Mutational analysis of a minibinder against a ChrR-like cupin

A loop threonine stood out in the binding site of the target, a bacterial ChrR-like cupin domain-containing protein, because both ends of the 73-residue starting minibinder gathered around it. All structures and changes in binding described here were computed, and none was checked by experiment.

Target sequence: MNLSEPAAYSGELPDRAVAGDEGGALRRFREIMVQTDDLSWVDKTLAGLSHKMLWRDDESGASIALVRFEKGAGIPSAHAHASNQFMFCLRGRYTYEPTGITLTPGSFYWNPKGSVHGPTRAEEESVLLEVYDGPHYPTQPDWYTSEEDAR

Starting binder sequence: QRFNVKAALEYFAKAMSEKAGVSPEKAKELAQQLLAKYEENGGSIQKFMQDAKEMGKEQGVDITAEDMDLIPH

Predicted structure:
Amino acid sequence: MNLSEPAAYSGELPDRAVAGDEGGALRRFREIMVQTDDLSWVDKTLAGLSHKMLWRDDESGASIALVRFEKGAGIPSAHAHASNQFMFCLRGRYTYEPTGITLTPGSFYWNPKGSVHGPTRAEEESVLLEVYDGPHYPTQPDWYTSEEDAR
Amino acid sequence: QRFNVKAALEYFAKAMSEKAGVSPEKAKELAQQLLAKYEENGGSIQKFMQDAKEMGKEQGVDITAEDMDLIPH
């Protein structure tokens, strides 16, 4: 794990976090614990994907989520992130097609900021813990182009 | 189909409610207007995002691609 940039991990708690002990401003930093099986999956705009957002810092863009891929789903094209992406596979079999790198339960994978990777395919229903230490992208990726969606 | 427009509209409505403070009813109305624009434009995601940003600007907020869940993993 590349920890040379620890400022990306100095996020703050969600705005709805309740601080209870001092001052006129709400305390926004607190520990959290949640049983993720108690959370509902929320569909993502890339079909076949859903997520459970666990933590987010709006200032840095950093986030931690579970992402579920239905069998056969995946990221449809090569792409790069504006921040480091750290992944841990909890279930399934998730393959980066150009390299053949395959994540199975217990796999850790780091996509460095700016590294091109994907497309990917979930060979079976897969669940990944995804950690970004900053924003995902500076701009919208092109895999939502209108050519296929315009028909 | 790669694009789940239903999910995108839910993200849009949530962003409008949270960022612009519009009522849940107004957020749903704006999402329905955005859907109508999407269908009128032949399903262009680029125009969809542009229209979402314009509608956000009309409400005084900047709706981003991240708000709309239009970022890859």

That threonine, target T45, met binder F3, N4, A7 and Y11 from the N-terminal region and D69 and L70 from the C-terminal loop. Mutations were made only in the binder, and each variant was compared with the baseline, the best design up to that point.

1. The A7R/S44D variant was predicted to be strongly detrimental. Binder A7, in helix 1, had rested against target D43 and T45, while loop residue S44 grazed target S146. The variant could not be placed reliably, so its contacts were unknown. Arginine may have been too bulky for the space alanine occupied, although the aspartate could also have contributed.

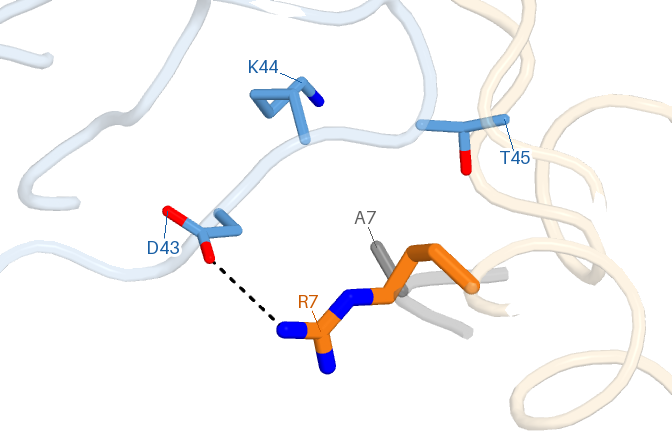
A7R beside target D43, K44 and T45, with the old side chain gray, the new one orange and target residues blue. Dashes in these pictures mark polar contacts in a single prediction; the text goes by what most predictions agree on, which may be fewer bonds.

2. For M68K/L70H/I71D/P72D, predicted binding moved sharply downward. Binder L70 had lain against target T45 and P72 against target Y137, with M68 and I71 making only glancing contact. No dependable binding mode emerged. Replacing this nonpolar stretch with polar and charged side chains probably made it costlier to bury.

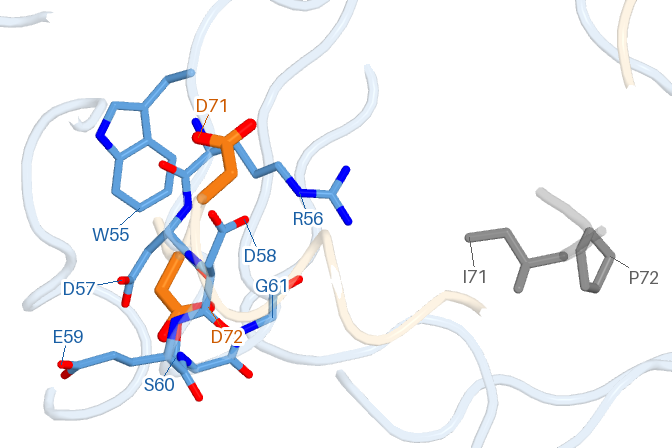
P72D and I71D overlaid on the baseline pose, with target W55 through G61.

3. What happened with R2N/H73T was that modelled binding stayed about level, and the baseline was kept. Binder N2 preserved the main-chain hydrogen bond to target A47 but gave up arginine's contact with target P76 and its salt bridge to E148. Binder T73 reached target V67 and E130, whereas histidine had lacked a stable partner. Losses and gains may have cancelled.

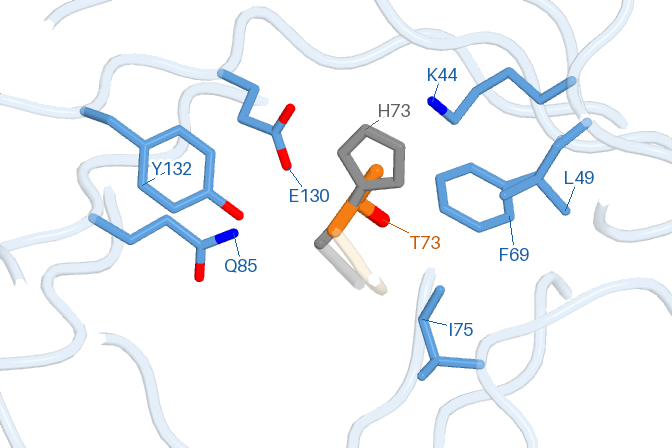
H73T among target residues including I75, E130 and Y132.

4. Put simply, A7F/I45V/E66V/H73I made the binder hold far less tightly in the prediction. Binder E66 had formed a salt bridge with target R56, which valine could not supply, and I45 in helix 3 had touched target Y144 and D149. Phenylalanine may also have crowded position 7. Without a trustworthy model of the complex, the cause remained open.

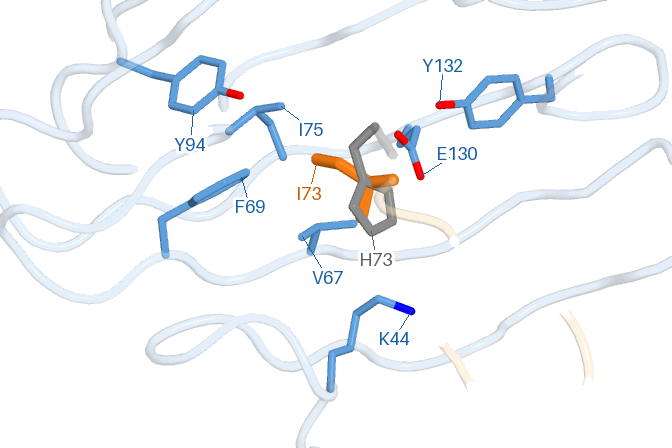
H73I with target residues including V67, F69, I75 and Y132.

5. F3L/N4A/I71W/P72Y was expected to weaken the complex greatly. Binder F3 had bridged target T45 and Y144, and N4 had paired its backbone with that of target T45. No reliable arrangement was found. Smaller side chains near the N terminus, large aromatics in the C-terminal loop, or both could have spoiled the fit.

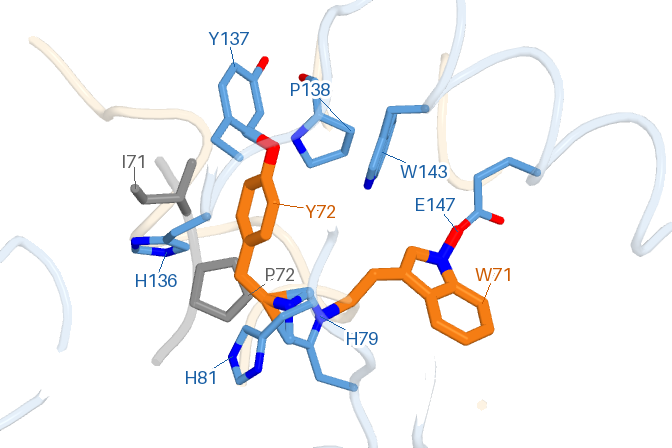
P72Y and I71W with target residues including H136, Y137 and W143.

6. The computed verdict on N4Q/E66Q/M68Q/H73E was strongly unfavorable. Binder N4 and, faintly, M68 had contacted target T45. The variant's placement was uncertain, but neutral glutamine at position 66 could not have kept the salt bridge to target R56, one plausible cost among several.

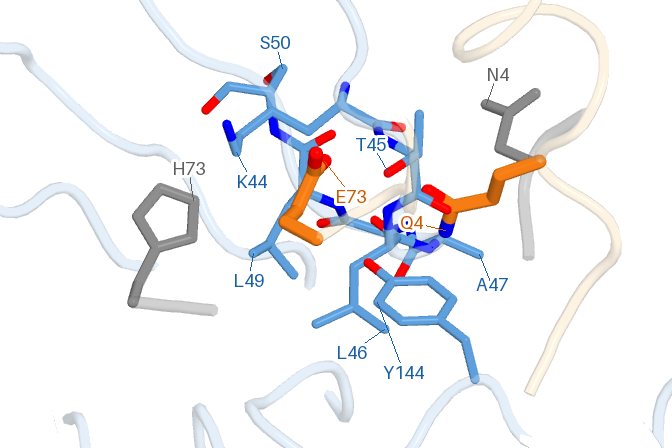
H73E and N4Q overlaid on the baseline pose, with target K44 through S50 and Y144.

7. For F3Y/E18M/M49E/I71V, predicted binding showed no clear direction, and the mutations were not retained. The binder shifted: Y3 met target T45 and L46 instead of T45 and Y144, V71 settled against target Y137, and R2 lost its salt bridge to target E148. Helical positions 18 and 49 made no lasting target contact before or after. Tyrosine seemed an acceptable aromatic substitute in this combination.

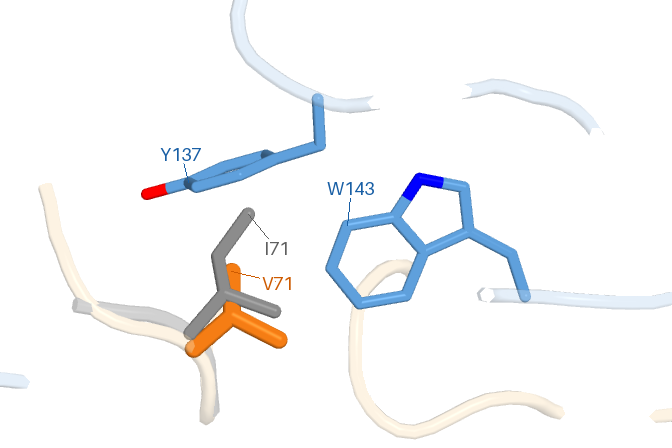
I71V near target Y137 and W143, with the old binder overlaid on the new pose.

8. With S44N/P72S, modelled binding fell steeply. Binder S44 had only brushed target S146, whereas P72 had leaned on target Y137. The variant had no well-defined position on the target. Serine lacks proline's nonpolar ring and may have been a poor partner for this surface, but its effect was not separated from that of S44N.

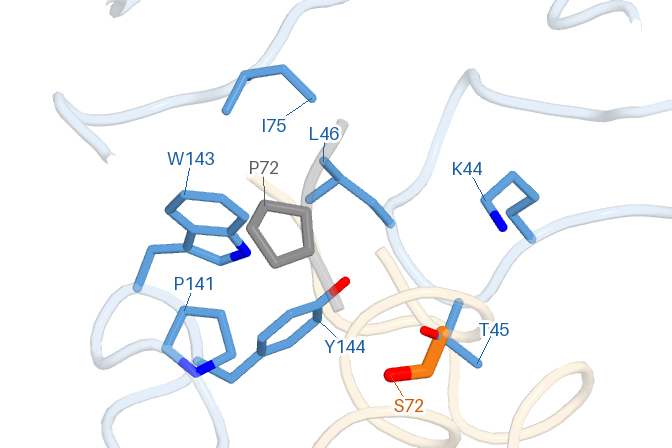
P72S overlaid on the baseline pose, with target residues including T45, L46 and W143.

9. In plain terms, Y11N/I45M was predicted to loosen the binder's hold greatly. Binder Y11 had touched target T45 and hydrogen-bonded to target H51 and the D43 backbone. Asparagine was probably too short to span that distance from helix 1, and methionine may have fitted poorly against target Y144. No credible pose was available to test either idea.

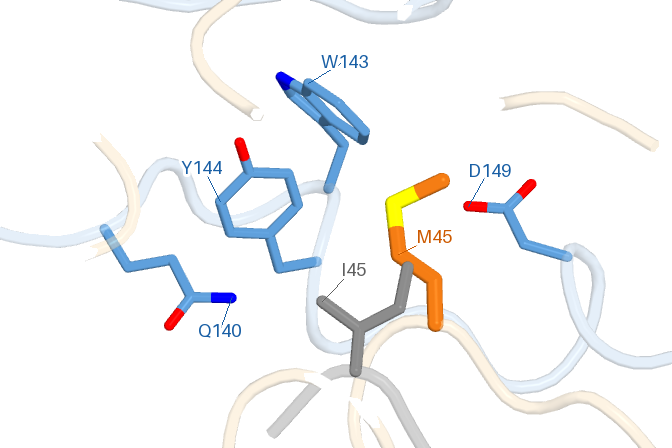
I45M with target Q140, W143, Y144 and D149.

10. R2N/I45V/I71V/P72R was expected to strengthen the complex, and it became the baseline. Binder N2 lost the salt bridge to target E148 but kept its contacts with target A47 and P76, adding contact with L46 and a hydrogen bond to the W143 backbone. Binder V45 still met target Y144, and V71 lay against target T139 and Q140. Binder R72 touched target H136 and hydrogen-bonded to target S63 and, through its backbone, K44, although it approached the like-charged target R56. The new contacts apparently outweighed that repulsion. Only P72R had not been tried before, but the combination was also new, so no single mutation could be credited.

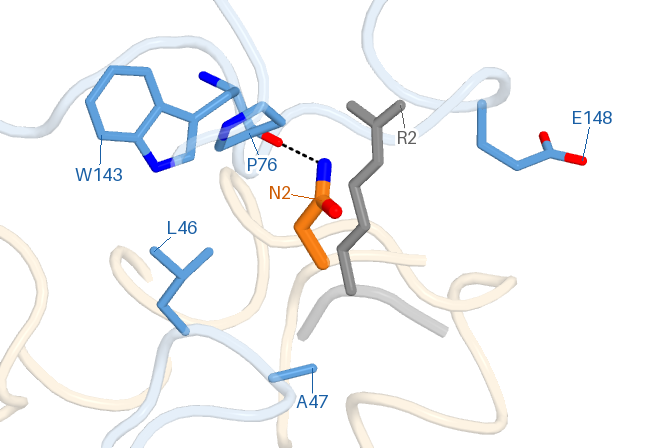
R2N with target L46, A47, P76, W143 and E148.

11. The A8V/G42S/D69N/L70I variant was computed to be highly detrimental. Binder D69 had formed a salt bridge with target K44, and L70 had nestled among target T45, Q140 and Y144; A8 and G42 had little or no contact. The complex could not be modelled with confidence. Loss of the charge or altered branching at position 70 may have disturbed a close fit.

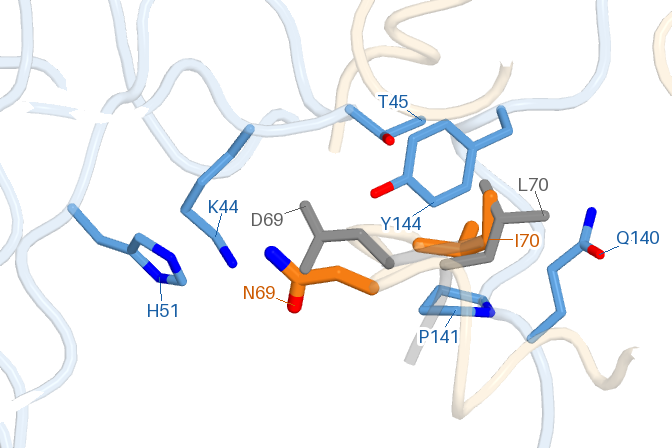
D69N and L70I overlaid on the baseline pose, with target residues including K44, T45 and Y144.

12. For E66K/M68W, the predicted direction of binding was downward. The charge reversal removed the salt bridge to target R56, and binder K66 turned to target D58 instead. Binder W68 lost the backbone hydrogen bond that methionine had made to target T45. The binder moved, letting D67 pair with target R56 and L70 and V71 form new backbone hydrogen bonds, but these apparently did not compensate.

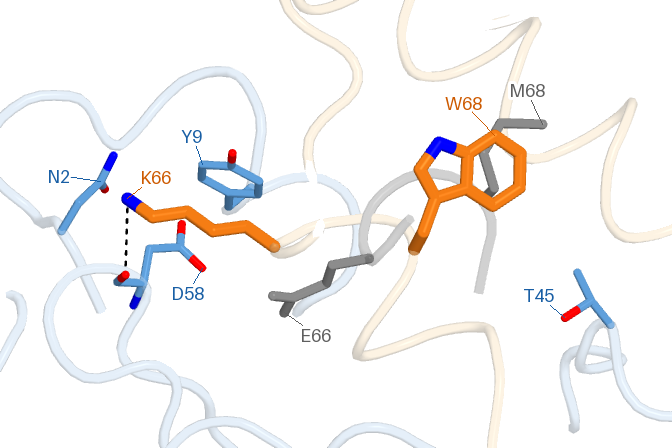
E66K and M68W with target N2, Y9, T45 and D58, the old binder overlaid on the new pose.

13. What followed N4G/A7L/S44N/D69T was a large drop in modelled binding. Binder N4, A7 and D69 had all engaged the target loop from D43 to T45. No convincing pose remained. Added flexibility at position 4, bulk at position 7 and removal of the charge facing target K44 were each possible causes.

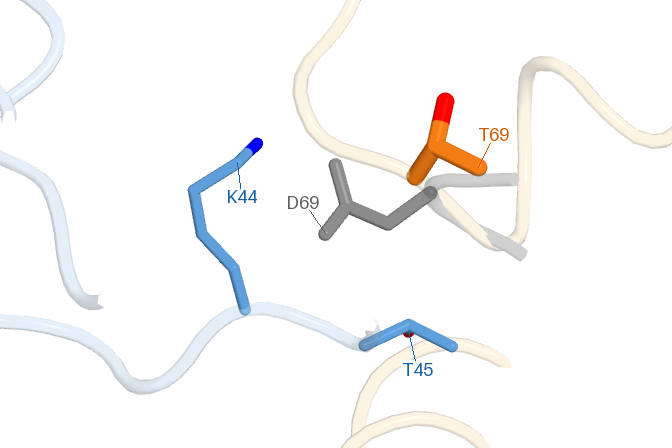
D69T overlaid on the baseline pose, beside target K44 and T45.

14. Put simply, E66D/H73T made the binder hold far more tightly in the prediction, and both mutations were carried forward. The shorter binder D66 kept the salt bridge to target R56 without lying close to acidic target D58. Binder T73 gave up histidine's contacts with target Y144 and fitted against target L46 and I75, while its backbone added hydrogen bonds to target H81 and Y137 to those with Y132 and H136. Binder V71 and Q46 gained backbone hydrogen bonds to target Y137 and D149, respectively, although R72 lost its bond to target S63. Reduced repulsion and a better-seated terminus may both have helped. H73T had brought no net gain alongside R2N in variant 3, so any benefit probably depended on context.

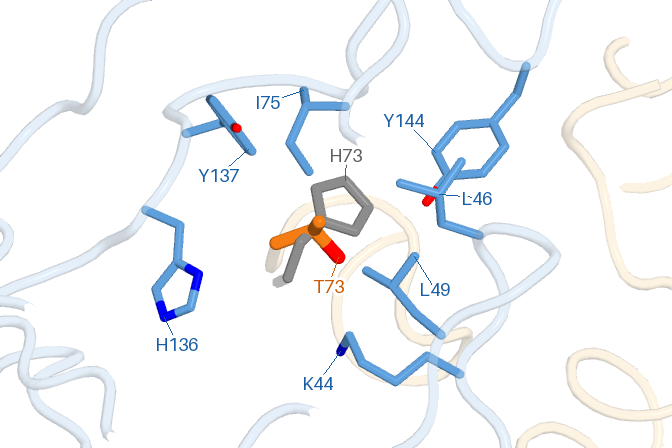
H73T with target residues including L46, I75, H136 and Y137.

15. Y11R/Q32E was expected to weaken the complex severely. Binder R11 hydrogen-bonded to the target D43 backbone, but lost tyrosine's bond to target H51 and brought positive charge near target K44. Binder V71 and T73 also lost their hydrogen bonds to target Y137. Because position 32 in helix 2 stayed out of the interface, Y11R was the likelier cause.

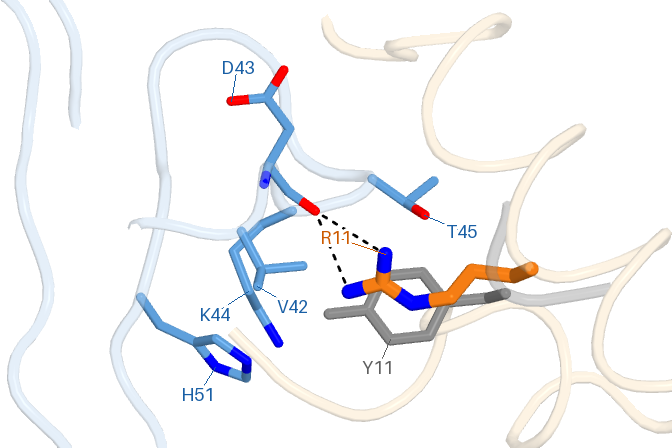
Y11R with target V42 through T45 and H51.

16. The E10K/M68L variant was predicted to be essentially inconsequential and was not adopted. Binder position 10 had no persistent target contact with either charge. Binder L68 kept the hydrogen bond to target T45, as was reasonable for a bond made by the main chain. Binder T73 lost contact with target L46 at no evident cost.

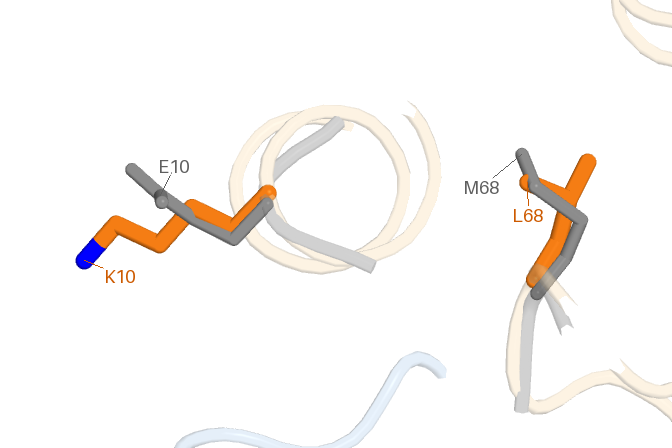
M68L and E10K, with no target residue near enough to be drawn.

The best design overall was variant 14, which carried R2N/I45V/E66D/I71V/P72R/H73T. It had a confidently modelled interface and was predicted to bind far better than the starting design.

Final binder sequence: QNFNVKAALEYFAKAMSEKAGVSPEKAKELAQQLLAKYEENGGSVQKFMQDAKEMGKEQGVDITADDMDLVRT

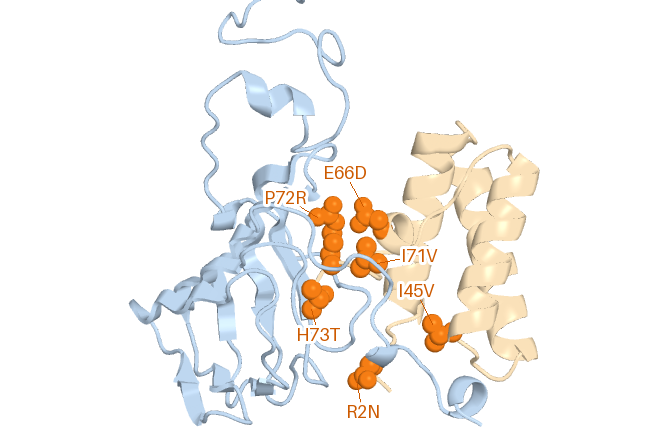
The final complex, with the target pale blue, the binder pale orange and side chains that differ from the start as orange spheres.

Taken together, the predictions favored a binder that enclosed the target T45 loop with an aromatic at position 3, backbone pairing at N4, a small residue at 7, tyrosine at 11, aspartate at 69 and leucine at 70. An acid at binder position 66, aspartate in the best design, complemented target R56. The preferred C terminus was V71, R72 and T73, with main-chain hydrogen bonds around target H136 and Y137. Binder N2 held target A47 and W143, while binder residues 43 to 46, including a compact valine at 45, met the target between Y144 and D149.

The predictions disfavored variants with bulk at binder position 7, replacement of Y11, loss of the acid at 66 or 69, or a broadly polar stretch from 68 to 72. Changes at binder positions 10, 18 and 49 appeared tolerated, as did leucine at 68. Since every variant combined mutations, these preferences remained inferences about side chains acting together.